# Changing a minibinder against ribosome-binding factor A

How does a small protein cover greasy side chains without stranding the polar groups among them? The site on this bacterial ribosome-binding factor A poses that problem. Its strands and loops mix valines and phenylalanines with hydroxyls and backbone groups, while nearby helices carry both nonpolar and charged residues.

Target sequence: MKERKKYEIIKVLSEILEKFNIFENVVFTLVDVKLPKKGGYLKVFLSIFPESKAKQLISFFQKNEKSIRKELKENVYLRHLPAKIVFYQSFEFKEAEKVYRLLNKIKLGEK

Starting binder, 79 residues: MKIDFKKVIAKLQEIYEKEKEKQEEKEKNGEYDSNTEFIEMLLKKVKIGKKMYDEAKDDKTKKRITLFILYSIKNVLLN

Co-folded model of the target and the binder:
């Protein structure tokens, strides 16, 4: 249940953030989200290229957090709406073996 | 751990066409979702990633770009 909700949030939030990203040559991906307990913060971890633009993009998303949170509420059922979304830069992909398995799945076809 | 960009792009194009058909059916009922637009945006991101990959001069940077691309598309490709 929690893992399925996490993936739903990642998918929806990715779509929302792509719409909010006004920077033409800055790309990002959501590496992970951490769901809050009641009244807590939704923590969003982003990998961003180029690295020199990462602080700019993080600052922009954080400045627009309230609007992003509103859109998230409208598109995903959350038992407890987070008090705030906090954006973090991720500097590494720690689950390389999981990513390698994903690469193999792509090569082997689909389900 | 070498990404095949042609296979990734082809798979995303396949998913795009399937989502486009679903969206056309939804539009007949006055319904919309953003799934088709999201897949199109992922295709653009993968193409940008390929350019960065081809321009990278060291294996470490190529690996980071590979992981970036795979993380961008994993939820779409695994579901």
């Amino acid at each position: 249940m929690k893992e399925r909700k996490k993936y739903e949030i990642i998918k929806v939030l990715s779509e929302i953030l792509e719409k909010f990203n006004i920077f033409e040559n800055v790309v990002f991906t959501l590496v992970d989200v951490k769901l809050p307990k009641k009244g807590g913060y939704l923590k969003v971890f982003l990998s961003i290229f180029p690295e020199s633009k990462a602080k700019q993009l993080i600052s922009f998303f954080q400045k627009n957090e309230k609007s992003i949170r509103k859109e998230l509420k409208e598109n995903v059922y959350l038992r407890h709406l987070p008090a705030k979304i906090v954006f973090y830069q991720s500097f590494e992909f720690k689950e390389a073996e999981k990513v390698y398995r994903l690469l193999n799945k792509i090569k082997l076809g689909e389900k | 751990m070498k990404i095949d960009f042609k296979k990734v792009i082809a798979k995303l194009q396949e998913i795009y066409e399937k989502e486009k058909e679903k969206q056309e059916e939804k539009e007949k009922n006055g319904e919309y979702d953003s799934n088709t637009e999201f897949i199109e945006m992922l295709l653009k991101k993968v193409k940008i990633g390929k350019k960065m990959y081809d321009e990278a001069k060291d294996d470490k940077t190529k690996k980071r770009i590979t992981l970036f691309i795979l993380y961008s598309i994993k939820n779409v490709l695994l579901n």

Every structure and binding effect here comes from evaluating modelled interfaces, and none is measured. Each candidate is made from and compared with the parent, the best design up to that point. Changes are always in the binder.

## Candidate 1: Leu78→Val

Leu78, in the binder's third helix, rests against the target's Leu102. With valine there, the design is predicted to bind about as well, and the parent stays. The shorter side chain makes no steady contact, which suggests that this leucine pairing contributes little on its own.

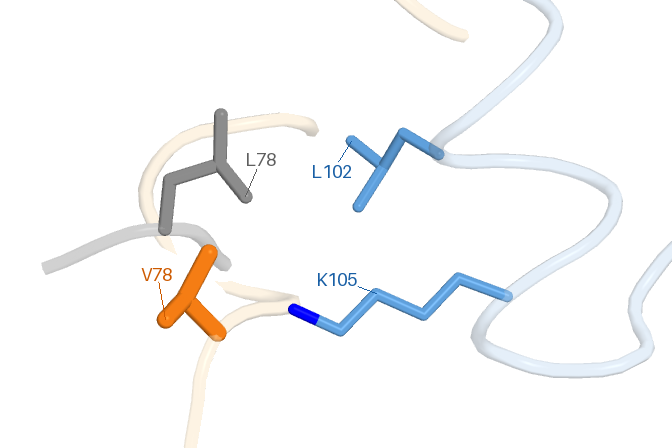
Leu78→Val near target Leu102 and Lys105, with the old side chain gray, the new one orange and target residues blue. Dashes in these pictures mark polar contacts in a single prediction; only those that persist from model to model count as bonds in the text.

## Candidate 2: Ser34→Asn

Ser34 sits in a binder loop and hydrogen-bonds to the target's Glu15. The calculation has no real preference between serine and asparagine, so serine remains. Asn34 only grazes Glu15. An exposed hydrogen bond competes with water and may be cheap to lose.

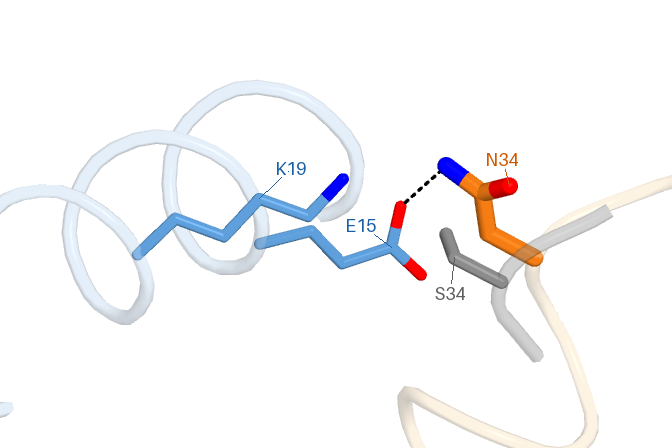
Ser34→Asn beside target Glu15 and Lys19.

## Candidate 3: Ile3→Phe and Phe68→His

Ile3, near the binder's N-terminus, touches the target's Leu103. Phe68, in the third helix, covers target Val27, Phe28, Thr29, Ser47 and Phe49. The pair of changes is predicted to destabilize the complex and is dropped.

The modelled pose is too uncertain to show new contacts. A polar histidine may be a poor match for this largely nonpolar patch, but the added bulk at position 3 could also be responsible.

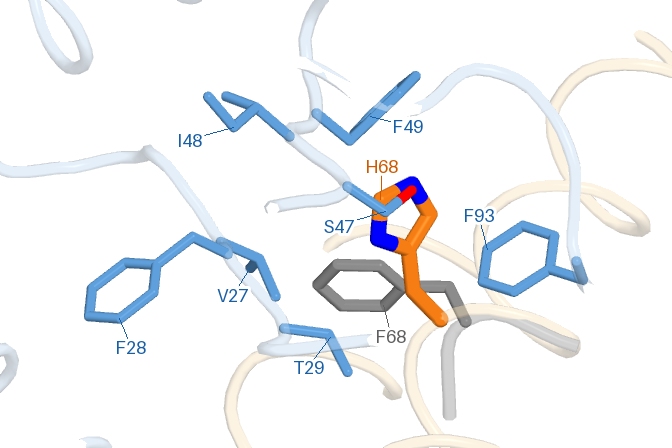
Phe68→His with target Val27, Phe28, Thr29, Ser47 and Phe49.

## Candidate 4: Ser34→Asp

Aspartate now replaces the loop serine that bonds to the target's Glu15. Predicted binding is essentially unchanged, and the parent stands. Asp34 forms a salt bridge with target Lys19 instead. With serine, asparagine and aspartate all faring alike, this position seems indifferent to which small polar group it holds.

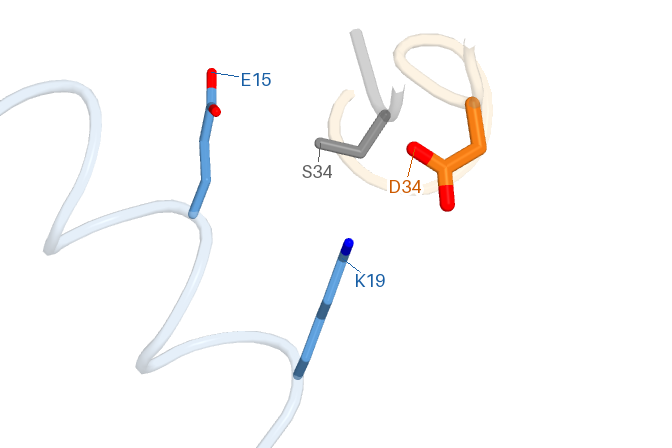
Ser34→Asp with target Glu15 and Lys19.

## Candidate 5: Lys45→Gly

From the second helix, Lys45 forms a salt bridge with the target's Glu18 and a hydrogen bond to the backbone of its Phe28. Glycine is predicted to diminish binding sharply, so the lysine is kept.

No reliable pose emerges. Removing the side chain removes a link to both a target helix and a strand, and glycine may also loosen the binder's own helix.

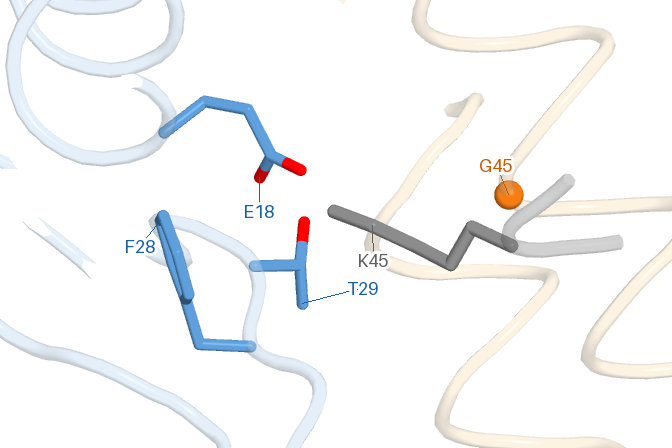
Lys45→Gly near target Glu18, Phe28 and Thr29.

## Candidate 6: Lys7→Arg

Lys7, in the binder's first helix, just brushes the target's Lys107. Arginine leaves the predicted stability about level and is not adopted. It lies against Lys107 and hydrogen-bonds to its backbone, but contacts so near the target's possibly mobile end may be worth little.

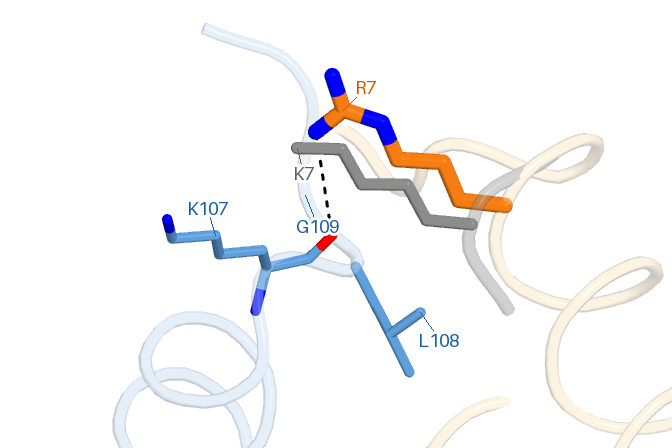
Lys7→Arg beside target Lys107, Leu108 and Gly109.

## Candidate 7: Asn35→Lys

The loop residue Asn35 hydrogen-bonds to the target's Lys11. The lysine variant is predicted to bind better and becomes the parent.

Lys35 makes only glancing contact with target Glu15, and the binder's Met41 loses its contact with target Glu18. These contacts do not explain the gain, though longer-range attraction to the glutamates might contribute.

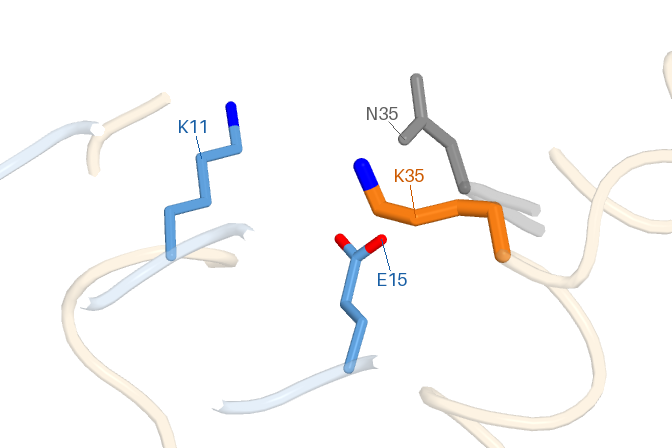
Asn35→Lys with target Lys11 and Glu15.

## Candidate 8: Arg64→Glu

In the parent, Arg64 of the third helix lies against the target's Phe49. Reversing its charge is disfavored by the calculation, and arginine stays.

Glu64 scarcely reaches target Phe49 and Phe93. The second helix picks up contacts, while the binder's Met1 and Asp4 lose some near the target's C-terminus. A short carboxylate probably covers an aromatic surface less well than arginine's long chain and flat tip.

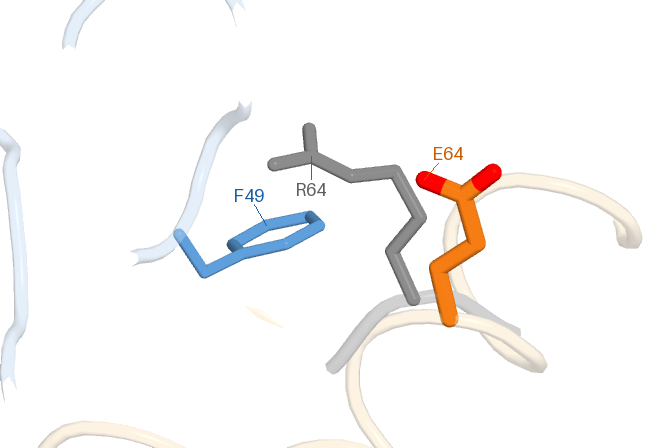
Arg64→Glu near target Phe49, with the old binder laid onto the new pose.

## Candidate 9: Lys63→Leu

Lys63, also in the third helix, leans on the target's Tyr100. Leucine here is predicted to destabilize the complex severely and is discarded.

The model gives no dependable pose, so the cause is unclear. Lysine can lay its chain along a ring while keeping its charge in water, an arrangement that branched, uncharged leucine may be unable to replace.

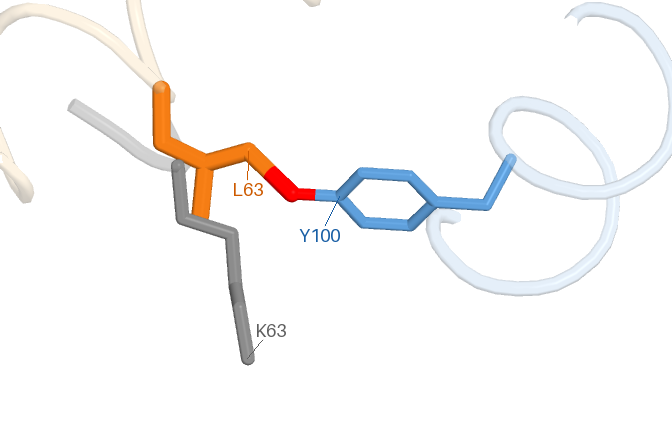
Lys63→Leu beside target Tyr100.

## Candidate 10: Phe38→Pro and Arg64→Tyr

Phe38, early in the second helix, touches the target's Ser14, Glu15 and Glu18, while Arg64 lies on target Phe49. Together the changes are predicted to boost binding, and both pass into the new parent.

Pro38 retains only the Glu15 contact. Tyr64 settles among target Phe49, Phe91 and Phe93, hydrogen-bonding to Ser47 and the backbone of Ser90. Elsewhere, binder Tyr71 gains a bond to the target's Glu95 backbone, Met41 and Asn75 gain packing, and the N-terminus loses some contacts.

A ring among rings is an attractive explanation, consistent with glutamate's poor showing at position 64. However, proline often suits the start of a helix, and neither change is tested alone.

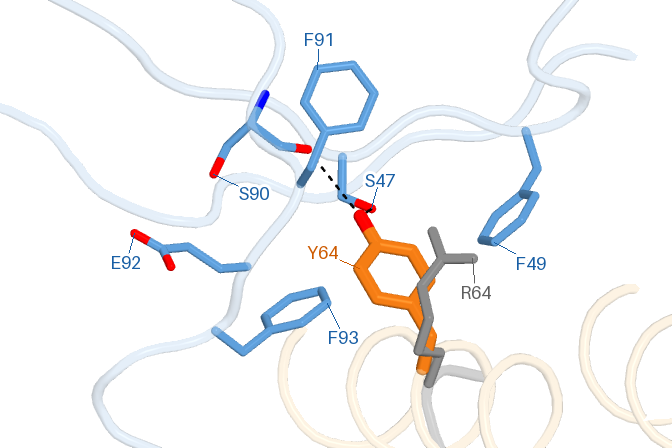
Arg64→Tyr among target Ser47, Phe49, Ser90, Phe91 and Phe93.

## Candidate 11: Met41→Leu

Met41, in the second helix, rests on the target's Glu18. The leucine version is predicted to bind much like the parent, which is retained. Leu41 hardly meets Glu18. Binder Ile73 gains contact with target Leu103, while Phe68 loses target Phe93. Nonpolar packing against a glutamate probably offers little to begin with.

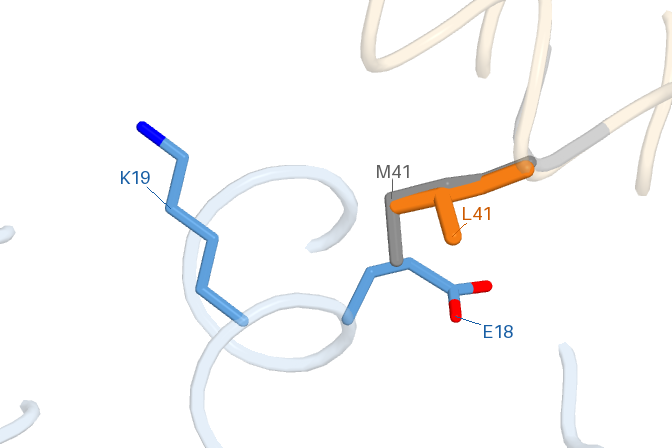
Met41→Leu near target Glu18 and Lys19.

## Candidate 12: Val8→Ile

Val8, in the first helix, has no lasting contact with the target. Isoleucine is neither favored nor disfavored by the calculation, so valine stays. Ile8 skims target Gly109, and binder Ile3 and Ile73 gain contacts with target Tyr100 and Leu103, respectively. An extra carbon at the margin apparently buries too little to matter.

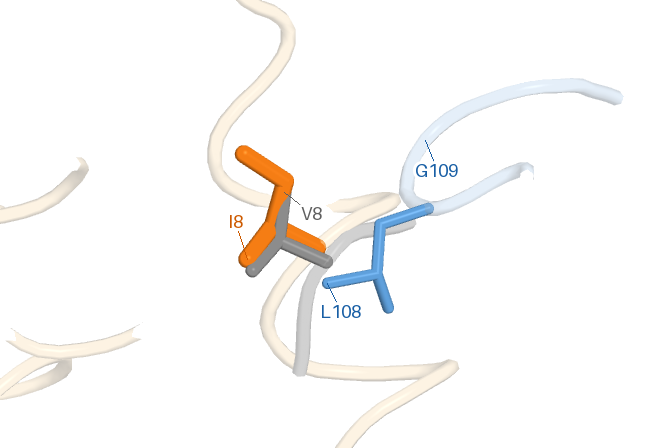
Val8→Ile beside target Leu108 and Gly109.

## Candidate 13: Tyr71→Arg

Tyr71, in the third helix, fits against the target's Val31, Phe93, Glu95 and Val99 and hydrogen-bonds to the Glu95 backbone. With arginine, the design is predicted to bind worse and is set aside.

Arg71 touches target Thr29 and Phe93 and bonds to the backbones of Val31 and Lys94. It no longer packs against either valine, and binder Ser72 loses its backbone hydrogen bond to Thr29. The new polar links seem not to repay the loss of the ring's nonpolar fit.

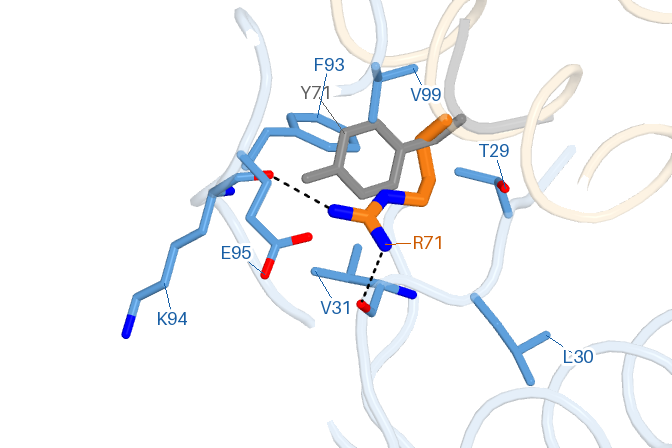
Tyr71→Arg with target Thr29, Val31, Phe93, Lys94, Glu95 and Val99.

## Candidate 14: Phe68→Lys

Phe68 spans the target's Val27, Phe28, Thr29, Ser47, Phe49 and Phe93 in this parent. The calculation strongly disfavors lysine, and the change goes no further. No trustworthy pose is available, but stripping water from a charge on this mostly nonpolar surface would be costly. That reading also fits the earlier candidate containing histidine.

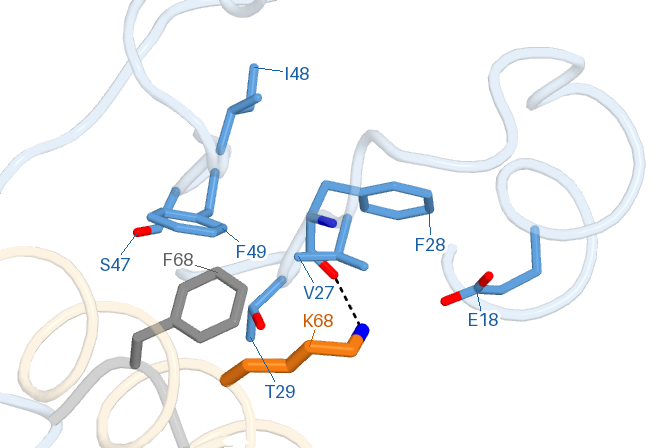
Phe68→Lys near target Val27, Phe28, Thr29, Ser47 and Phe49.

## Candidate 15: Lys74→Phe and Val76→Leu

In the third helix, Lys74 contacts the target's Val99, and Val76 lightly touches target Lys11. The combination is predicted to diminish binding greatly, so neither change is kept.

Phe74 reaches target Tyr7, Val99, Leu102 and Leu103, Leu76 meets Ser14 and Glu15, and binder Asn79 gains Tyr7. The richer contacts do not account for the loss. Crowding or the removal of a useful charge is possible, and the blame cannot be assigned to either change.

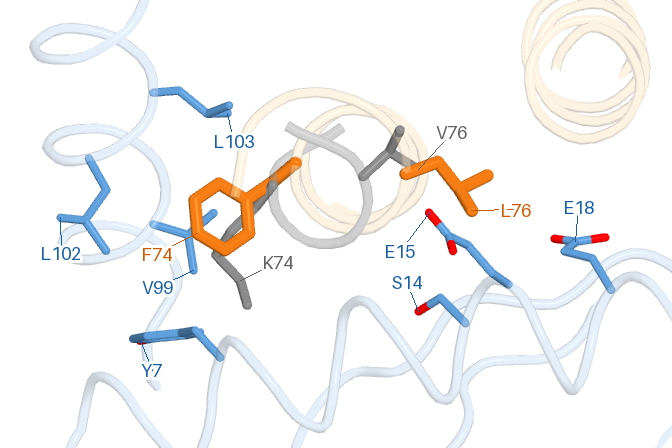
Lys74→Phe and Val76→Leu with target Tyr7, Ser14, Glu15, Val99, Leu102 and Leu103.

## Candidate 16: Phe68→Ile

Isoleucine replaces the phenylalanine that covers target Val27, Phe28, Thr29, Ser47, Phe49 and Phe93. This change is predicted to stabilize the complex substantially, and the candidate becomes the parent.

Ile68 keeps those partners except Phe93 and adds target Ile48. Binder Met1, Lys2 and Met41 gain contacts with target Ala96, Tyr100 and Lys19, respectively, although Tyr64 loses its hydrogen bond to Ser47. Unlike histidine and lysine, isoleucine keeps the position nonpolar, and its compact shape may let the helix seat better against the strands.

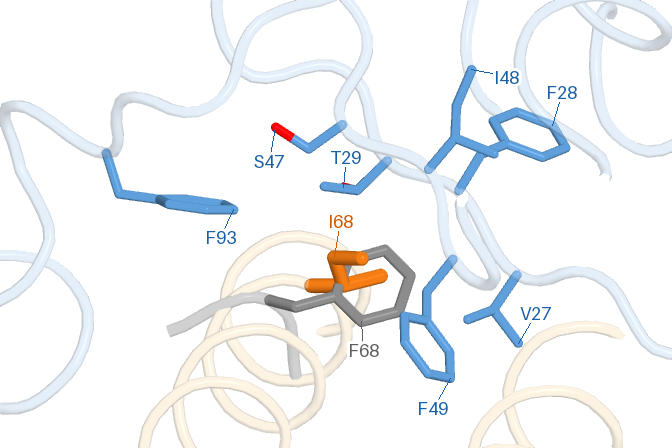
Phe68→Ile against target Val27, Phe28, Thr29, Ser47, Ile48 and Phe49.

## Candidate 17: Glu37→Lys and Asn75→Lys

Glu37, in the second helix, is in marginal contact with the target's Lys19. Asn75, in the third, touches target Ile10 and hydrogen-bonds to Thr29 and the Leu30 backbone. The calculation disfavors the double change, leaving the parent in place.

Lys37 finds no steady partner. Lys75 keeps the asparagine's contacts and adds packing on target Ser14 and Leu30. However, binder Ser72 loses its backbone bond to Thr29, and Pro38 and Tyr71 lose packing on target Glu15 and Glu95. The longer residue at 75 may displace its neighbors, though the charge reversal at 37 could also matter.

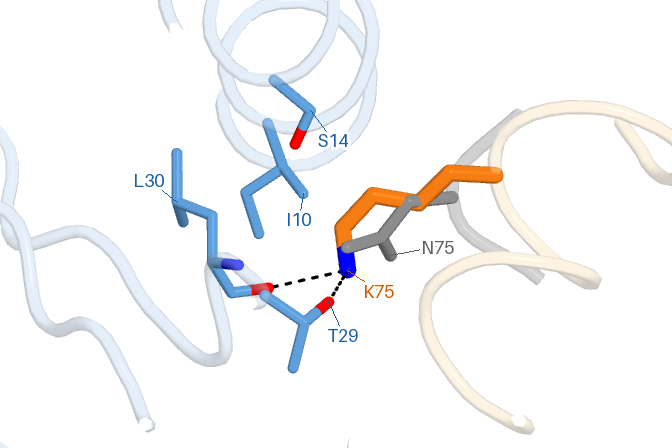
Asn75→Lys with target Ile10, Ser14, Thr29 and Leu30.

## Candidate 18: Ile73→Val

Ile73, in the third helix, contacts the target's Leu103 and Leu108. Trimming it to valine makes no appreciable difference to predicted binding, and isoleucine is retained. Val73 still meets Leu103, so the lost Leu108 contact appears dispensable.

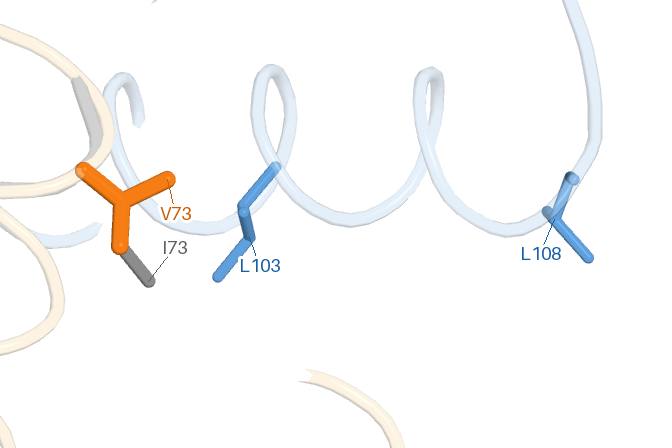
Ile73→Val beside target Leu103 and Leu108.

## The resulting design

Candidate 16 is the best overall, carrying Asn35→Lys, Phe38→Pro, Arg64→Tyr and Phe68→Ile. It is predicted to bind far better than the starting design, and its interface is modelled with confidence.

Final sequence: MKIDFKKVIAKLQEIYEKEKEKQEEKEKNGEYDSKTEPIEMLLKKVKIGKKMYDEAKDDKTKKYITLIILYSIKNVLLN

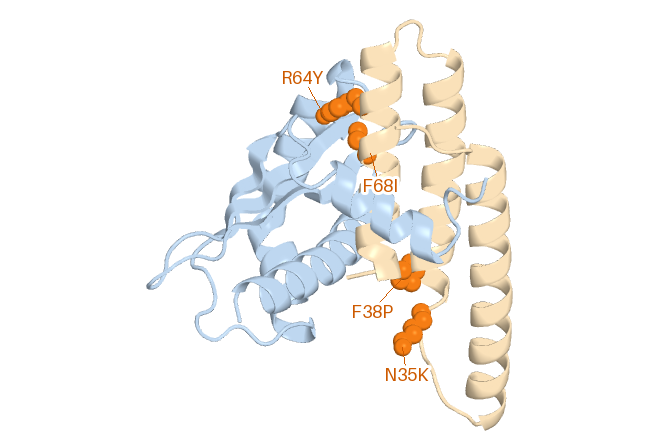
The whole final complex, with the target pale blue, the binder pale orange and side chains that differ from the start as orange spheres.

## What this target wants from a binder

The predictions favor a helix laid across the target's strands, with a compact nonpolar side chain at binder position 68 covering target Val27 through Thr29 and Ser47 through Phe49. Isoleucine is preferred to phenylalanine there. Tyrosine is favored at 71, against target Val31, Phe93 and Val99. It also appears to suit 64, among target Phe49, Phe91 and Phe93, although that gain is shared with Pro38.

Around this core, the calculations support keeping binder Lys45, which links target Glu18 to the Phe28 backbone, and Lys63, whose role is less clear. Lysine is also preferred at 35. Binder Ser72 and Asn75 supply hydrogen bonds to target Thr29, and the Ser72 backbone bond disappears in two disfavored candidates. Positions 7, 8, 34, 41, 73 and 78 tolerate the modest changes tried.

The predictions argue against lysine at 68, arginine at 71, glutamate at 64, glycine at 45 and leucine at 63. They also discourage enlarging 74 and 76 together, and the pairings of Phe3 with His68 and Lys37 with Lys75. Overall, they favor a well-fitted nonpolar center with its polar anchors intact over simply adding contacts.